Target, an anti-sigma factor antagonist from a Leptospiraceae bacterium: MSSDFNEEAEILSVVIQSGELLAIRLNEDLKMENAPEFFEGFQQALEDTHSTVVVDFSRIRFVDSSGVGILLKCAHSIRNRGGRFRILGLSRALLSVFKLAGLLKIFEVMENEQAQKEYPALFE

Starting binder, a nanobody (VHH) of 119 residues: QVQLQESGGGLVQAGGSLRLSCAASGSIGSILAGGWYRQAPGKLRELVAAIIVAGVTDYADSVKGRFTISRDNAKNTVYLQMNSLKAEDTAVYYCNALFTSSREYYNYWGQGTQVTVSS

Predicted structure:
């Protein structure tokens, strides 16, 4: 048990960290200025037993190119070990941006109804 | 004001190659994603290839192994190298780029360039 300064990193919160599931929630728009902090928080929360990672976007409305890059880096690291990287909670506007940028073909983005069925604890 | 300038289209024989270029000009923000779409007569516009931040690429199944998308960030230019061209590749090819600036998103299209593959 080493550091407590990262228990509530400003950029993300760990919502579920048990079994095969890591669920994290973004607390700020993901941008160049905070993308490294997000990556460090993600790496610190990730355990070898996690085979599914879920990132909750319900609190944010904007992601820049650095933010997308960091998300891709995270997704690739999970997929390279046979895992699954999923995004949920996108606003209607941000979903439209993901669609236009072709990101729905490289990220698994869940609709709210499906996400609520599969991860009900995130919606309580 | 951003303008996308396409070049490199034309007439080519089956089995041949073309390289399309799409240069962005003007004072712009960061490119979030760039891509090439195509539209053949009587068909819907379809994605051919996309390149996003960190160099991650995506291709339509029909062009995998034959087409390569790349970009030169210093020139704000996106390229599509098209090899082993087939008659079914005949279409108008459009460049698309999505930019971010001032916490907003801007989506621009080029005018299109004709690619014709003769048998």
């Amino acid at each position: 048990m080493s550091s407590d300064f990262n228990e509530e990193a400003e950029i993300l919160s760990v919502v579920i960290q048990s079994g095969e599931l890591l669920a994290i929630r973004l607390n700020e728009d993901l941008k160049m200025e905070n993308a490294p902090e997000f990556f460090e928080g993600f790496q610190q929360a990730l355990e070898d037993t996690h085979s599914t990672v879920v990132v909750d976007f319900s609190r944010i409305r904007f992601v820049d190119s650095s933010g997308v890059g960091i998300l891709l880096k995270c997704a690739h690291s999970i997929r390279n070990r046979g895992g699954r990287f999923r995004i949920l909670g996108l606003s209607r506007a941000l979903l439209s941006v993901f669609k236009l940028a072709g990101l729905l073909k490289i990220f698994e983005v869940m609709e709210n109804e499906q996400a609520q069925k599969e991860y009900p604890a995130l919606f309580e | 004001q951003v303008q996308l300038q396409e070049s490199g289209g034309g007439l080519v024989q089956a089995g041949g190659s073309l390289r399309l270029s799409c240069a962005a000009s003007g004072s712009i923000g960061s490119i979030l994603a760039g891509g090439w779409y195509r539209q053949a007569p009587g068909k819907l516009r379809e994605l051919v290839a996309a390149i996003i931040v960190a160099g991650v690429t995506d291709y339509a199944d029909s062009v995998k192994g034959r087409f390569t998308i790349s970009r030169d960030n210093a020139k704000n230019t996106v390229y599509l190298q098209m090899n082993s061209l087939k008659a079914e590749d005949t279409a108008v090819y459009y460049c698309n780029a999505l930019f971010t600036s001032s916490r907003e998103y801007y989506n621009y299209w080029g005018q299109g360039t004709q690619v014709t593959v003769s048998s």

The site was a largely hydrophobic patch of helices and loops. Binder Leu32 and Ala33 in CDR1 met target Ser65, Val68 and Ala101, while CDR2 lay against target Val68, Leu103, Lys105 and Ile106. CDR3 covered target Phe62, Leu94 and Val97 and also reached Ala101. Residues are numbered sequentially along each chain, not by an antibody scheme.

All structures and binding effects here were computed, so experiments might show something different. Each mutant carried one or more changes to the binder and was compared with the incumbent, the best design up to that point.

Asn107Gln left predicted affinity about where it was. This CDR3 asparagine only grazed target Leu100, and glutamine, the same amide on a longer chain, did likewise. Neither seemed to offer much to a hydrophobic neighbor, and the starting design remained the incumbent.

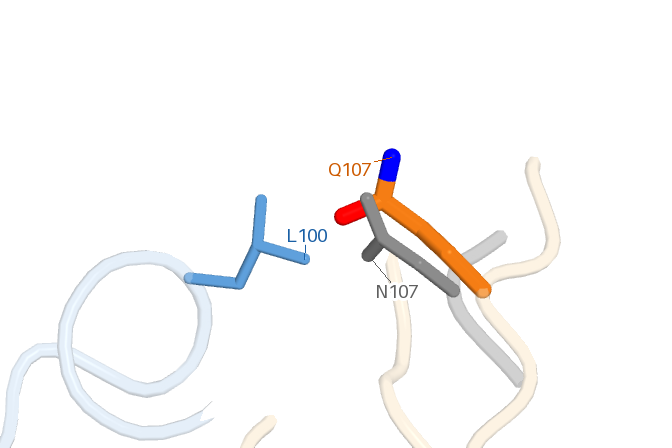
Asn107Gln beside target Leu100, with the old side chain in gray, the new one in orange and target residues in blue. Here and below, any dashes link polar atoms that lie close in one sampled model; the description keeps to bonds found in a majority of the models.

With Leu98Ala, predicted affinity fell sharply. The CDR3 leucine had rested against target Ala101, and without it the model could not place the binder reliably. A target alanine offers only a methyl group, so the binder probably had to supply the bulk needed to close the gap.

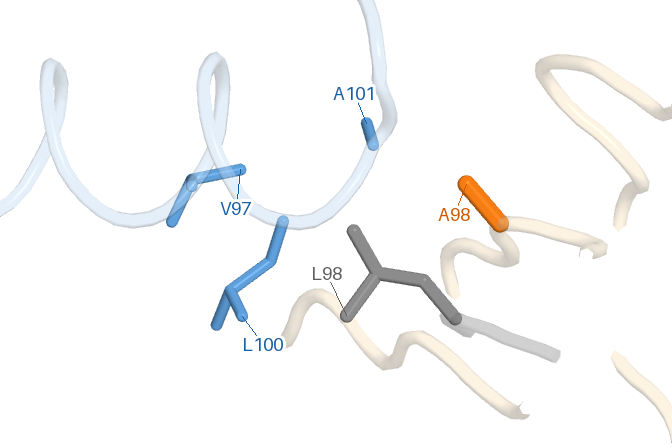
Leu98Ala with target Val97, Leu100 and Ala101.

Leu32Val/Leu98Phe was far less likely to bind, by the model. The two leucines had contacted target Ser65 and Val68 (from position 32) and Ala101 (from position 98), and the mutant had no dependable binding geometry. Valine may have been too short, phenylalanine too bulky, or both; the pairing did not separate them.

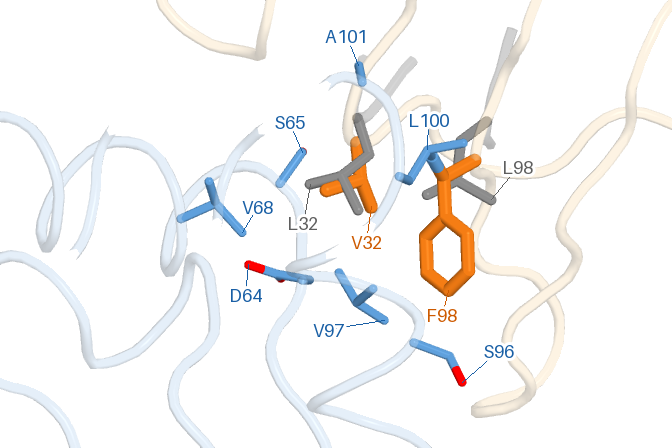
Leu32Val/Leu98Phe among target Ser65, Val68, Val97, Leu100 and Ala101.

For Leu32Asn, predicted affinity was much lower, and the complex could not be modelled with confidence. Asparagine is close to leucine in size but ends in a polar amide. That group is costly to strip of water, and the hydrocarbon side chain of target Val68 would have offered no hydrogen bond in return.

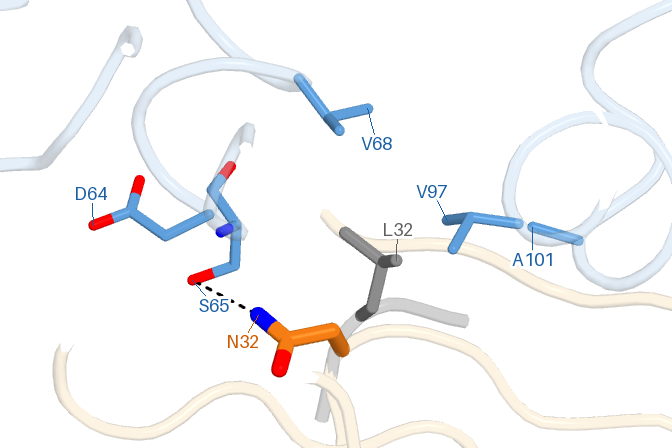
Leu32Asn near target Asp64, Ser65, Val68, Val97 and Ala101.

Ala54Gly/Thr100Ile lowered predicted affinity and left the binder's placement uncertain. Ala54 in CDR2 had made no consistent contact, whereas Thr100 in CDR3 had leaned on target Phe62. Glycine may have loosened its loop, or isoleucine may have fitted poorly beside the target's ring, but neither change was tested alone.

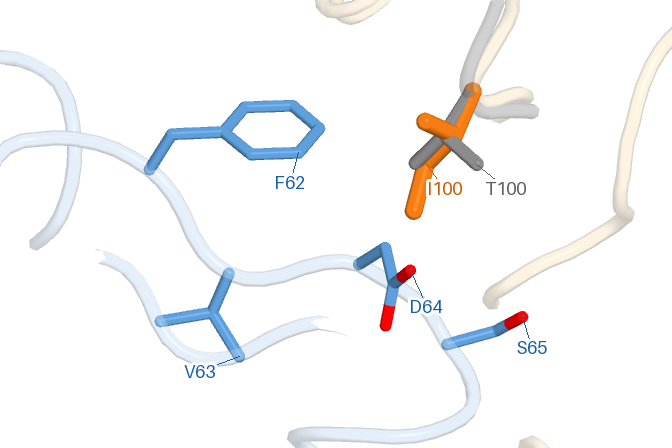
Thr100Ile beside target Phe62, Val63, Asp64 and Ser65.

Leu32Pro made the binder much less likely to bind, by the model, and no trustworthy complex emerged. Proline is nonpolar, but its ring folds back onto the backbone and restricts its shape. It probably could not reach target Ser65 and Val68 as leucine had, and it may also have distorted CDR1.

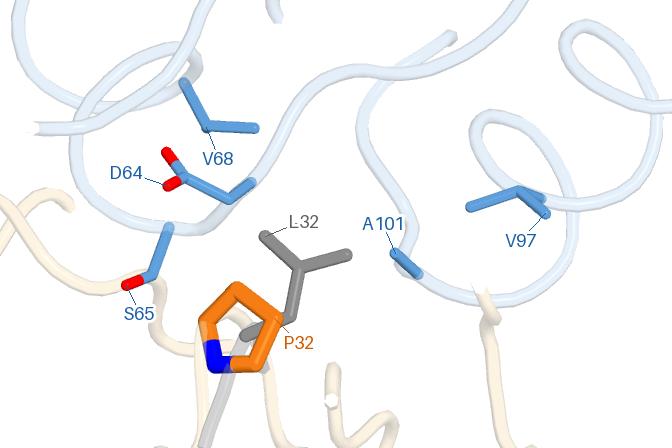
Leu32Pro near target Asp64, Ser65, Val68, Val97 and Ala101.

Predicted affinity with Leu98Gly dropped steeply, again without a well-defined complex. Glycine removed the whole side chain that had met target Ala101 and added flexibility at the base of CDR3. Together with the alanine result, this suggested that the position needed real hydrophobic volume.

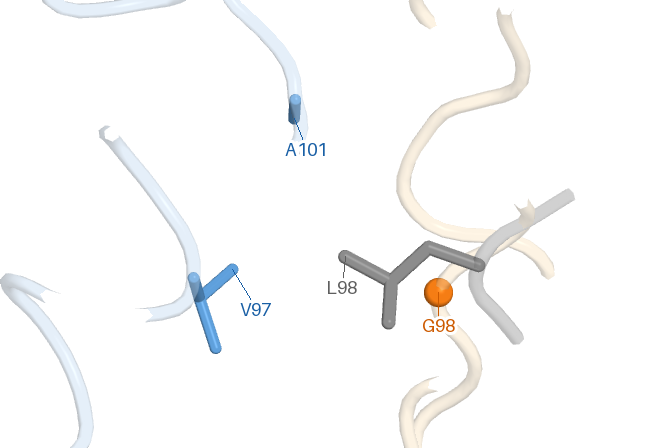
Leu98Gly with target Val97 and Ala101.

With Leu32Phe/Leu98Ile, predicted affinity rose, and this mutant became the incumbent. Binder Phe32 kept the leucine's contacts with target Ser65 and Val68 and extended to Asp64, Val97, Ala101 and Leu103. Binder Ile98 still met target Ala101 and added Leu100, although binder Asp58 lost touch with target Lys105. The broad ring and the differently branched aliphatic chain plausibly filled the hydrophobic patch more completely, but the gain could be credited only to the pair.

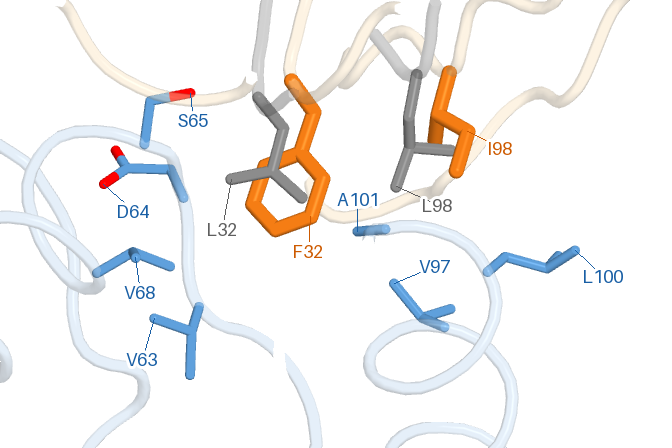
Leu32Phe/Leu98Ile among target Val63, Asp64, Ser65, Val68, Val97, Leu100 and Ala101.

Ile31Gln/Tyr105Val had far lower predicted affinity than the new incumbent, and its docking was unresolved. Ile31 in CDR1 had had no regular partner on the target. Tyr105 in CDR3 had lain against target Phe62, Leu94 and Val97 and hydrogen-bonded to the backbone of Val63. Losing the tyrosine was the likelier cause, though this mutant alone could not establish that.

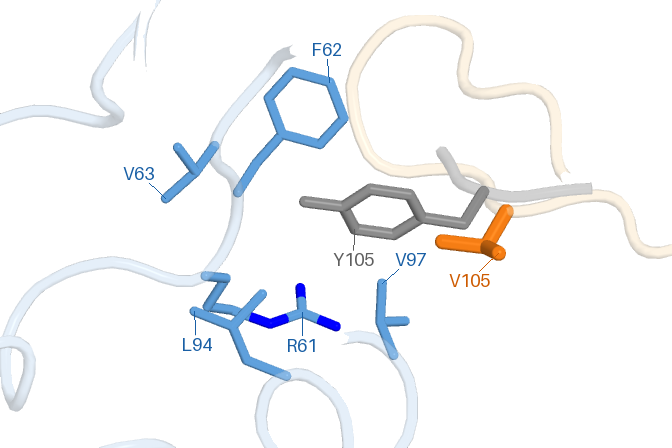
Tyr105Val laid onto the earlier design's pose, with target Arg61, Phe62, Val63, Leu94 and Val97.

Asn107Phe was less likely to bind, by the model. Where the asparagine had only brushed target Leu100, the ring settled against both Val97 and Leu100. Binder Tyr37 gained a hydrogen bond to the backbone of target Leu100, and binder Asp58 returned to target Lys105, but binder Val53 parted from target Val68. The contacts did not clearly explain the decline, and the change was not kept.

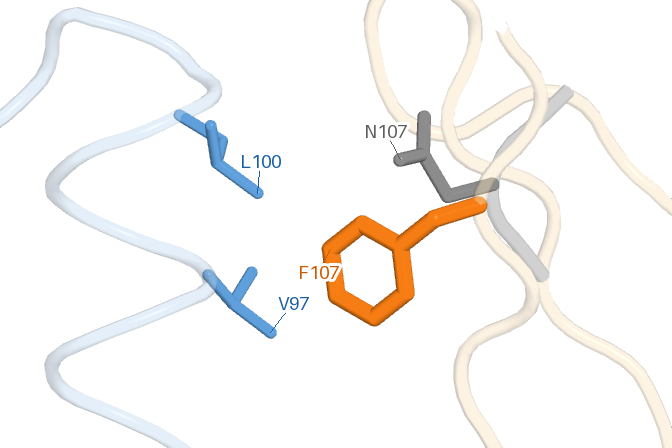
Asn107Phe beside target Val97 and Leu100.

Phe32Tyr brought predicted affinity down. The tyrosine retained contact with target Asp64, Ser65, Val68 and Ala101, and it reached Val63 and hydrogen-bonded to its backbone. However, it no longer touched target Val97 or Leu103. Satisfying the hydroxyl may have drawn the ring away from those hydrophobic partners, at a cost the new bond did not repay.

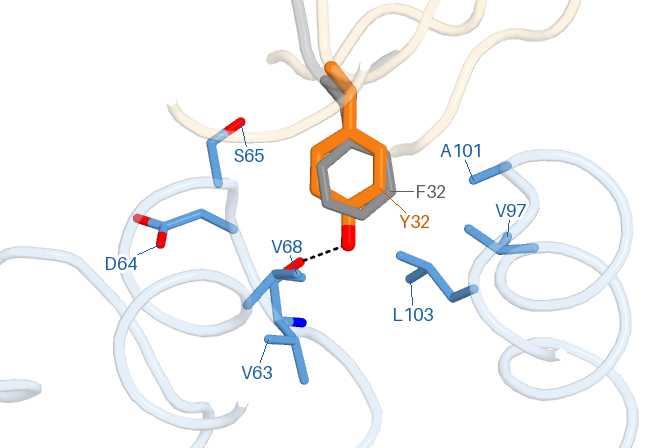
Phe32Tyr among target Val63, Asp64, Ser65, Val68, Val97, Ala101 and Leu103.

For Thr100Phe/Glu104Met, predicted affinity fell a long way, and the model found no convincing arrangement of the two proteins. Binder Thr100 had sat against target Phe62, which binder Glu104 only skimmed. A ring in place of the small threonine may have crowded that spot, although removing the glutamate's charge could also have unsettled CDR3.

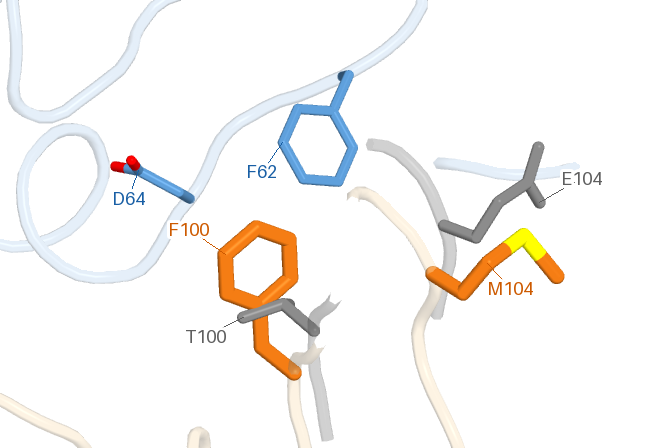
Thr100Phe/Glu104Met near target Phe62 and Asp64.

Ile98Glu was much less likely to bind, by the model, and yielded no reliable complex. The isoleucine had faced target Leu100 and Ala101, whose side chains cannot compensate for a buried negative charge. Glutamate is far larger than alanine or glycine, so the position appeared to need nonpolar character as well as size.

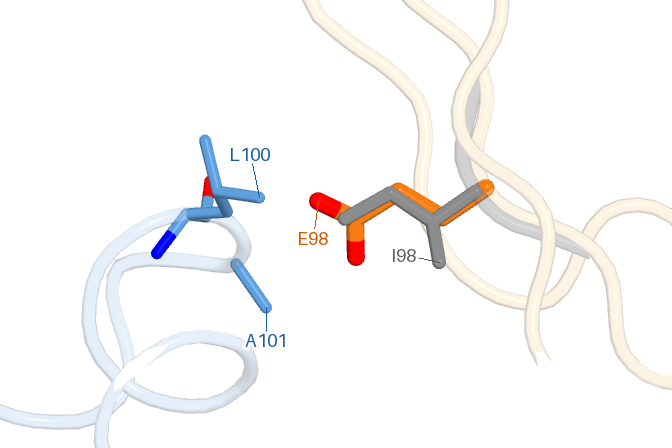
Ile98Glu laid onto the earlier design's pose, with target Leu100 and Ala101.

With Thr100Val/Arg103Lys, predicted affinity was far lower and the binding mode was left in doubt. Both original binder residues had touched target Phe62, and the arginine had also formed a salt bridge with target Asp29, despite lying near the positive charge of target Lys31. Valine keeps threonine's shape but lacks its hydroxyl; lysine keeps arginine's charge but lacks the flat guanidinium group that can stack on a ring. Either loss might have mattered, conservative as both changes looked.

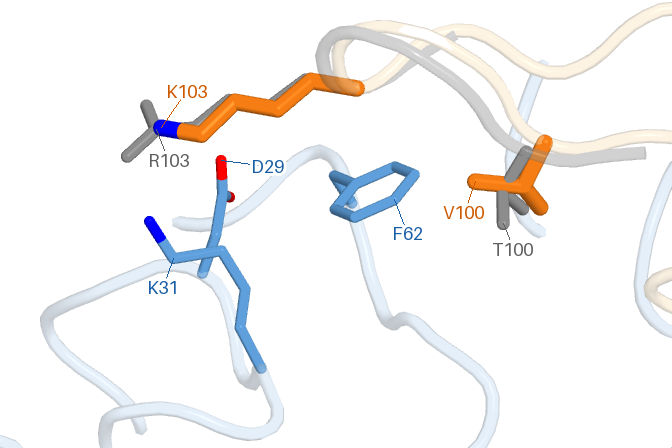
Thr100Val/Arg103Lys with target Asp29, Lys31 and Phe62.

Tyr105Val on its own cut predicted affinity severely, and the binder again had no secure placement. Valine was presumably too short to span target Phe62, Leu94 and Val97, and its side chain could not hydrogen-bond to the backbone of target Val63. This change was therefore enough to account for the earlier Ile31Gln/Tyr105Val result, leaving the effect of Ile31Gln unknown.

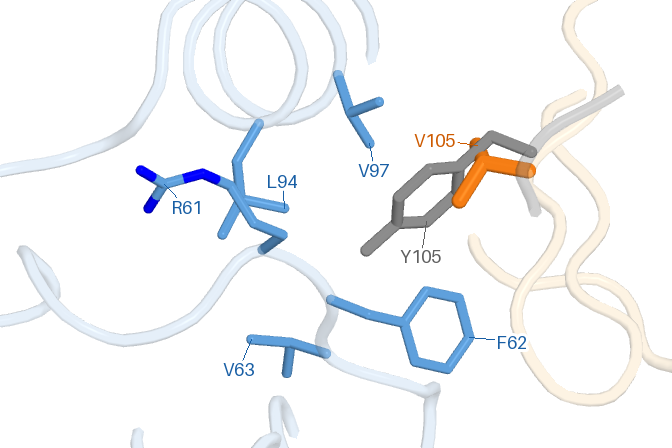
Tyr105Val with target Arg61, Phe62, Val63, Leu94 and Val97.

Gly34Leu was more likely to bind, by the model, and took over as the incumbent. Neither glycine nor leucine at this CDR1 position held a consistent contact with the target. Elsewhere, binder Tyr37 came to rest on target Leu100 and hydrogen-bonded to its backbone, while binder Val56 reached target Leu72. The effect was probably indirect, with leucine filling space within the nanobody or steadying its backbone. The Tyr37 hydrogen bond had also appeared with Asn107Phe, so by itself it did not guarantee a gain.

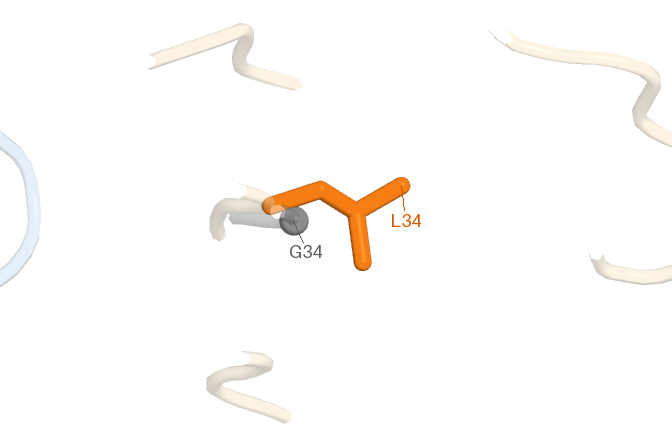
Gly34Leu, with no target residue close enough to be drawn.

With Val56Tyr, predicted affinity was higher, and the change was kept. In the incumbent, this CDR2 valine had touched only target Leu72, whereas the tyrosine spread across Leu72, Leu103 and Ile106. Binder Phe32 gave up target Ala101 and Leu103, and binder Asp58 gave up target Ile106. A single broad ring over these aliphatic side chains apparently outweighed those losses.

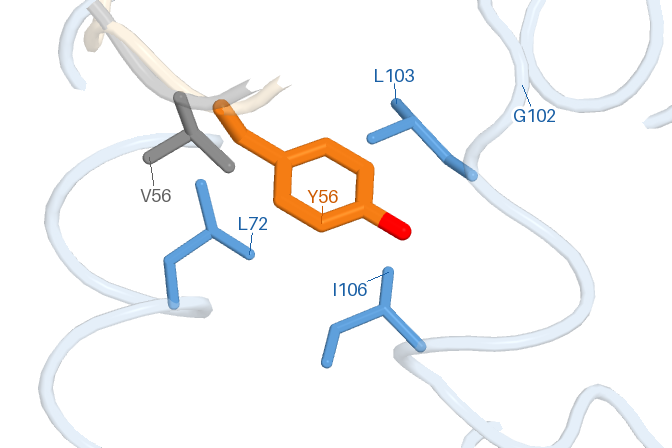
Val56Tyr with target Leu72, Gly102, Leu103 and Ile106.

The best design overall was Leu32Phe/Gly34Leu/Val56Tyr/Leu98Ile: QVQLQESGGGLVQAGGSLRLSCAASGSIGSIFALGWYRQAPGKLRELVAAIIVAGYTDYADSVKGRFTISRDNAKNTVYLQMNSLKAEDTAVYYCNAIFTSSREYYNYWGQGTQVTVSS

Its predicted affinity was far higher than that of the starting nanobody, and its interface was modelled with confidence.

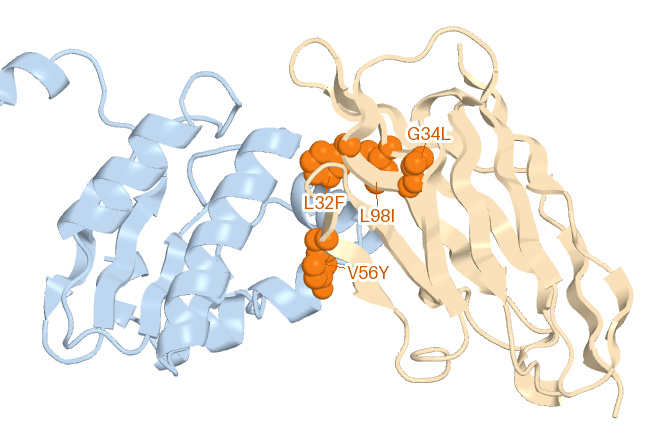
The whole final complex, with the target in pale blue, the binder in pale orange and the side chains that differ from the start as orange spheres.

For this target, the predictions favored well-fitted hydrophobic side chains at a few binder positions. Position 32 did best with a large nonpolar ring against target Ser65, Val68 and Val97, and position 98 with a branched aliphatic chain beside target Leu100; phenylalanine and isoleucine brought their gain as a pair. Position 56 favored tyrosine over valine for covering target Leu72, Leu103 and Ile106. Position 105 favored keeping its tyrosine, which combined contact with target Phe62, Leu94 and Val97 with a hydrogen bond to the backbone of Val63. Behind the contact surface, leucine was preferred to glycine at position 34.

Around this core, the final model used binder Tyr37 to hydrogen-bond to the backbone of target Lys99 and Leu100, and binder Asp58 and Asp61 to form salt bridges with target Lys105, though none of these was varied. Binder Thr100 and Arg103, beside target Phe62, appeared safest left alone, with the caveat that they were only ever changed in double mutants.

The predictions argued against asparagine, proline or an added ring hydroxyl at binder position 32, small or charged residues at 98, valine at 105 and phenylalanine at 107. They favored judging a change by the fit of the whole interface, since a new hydrogen bond or extra hydrophobic contact could still come with lower predicted affinity.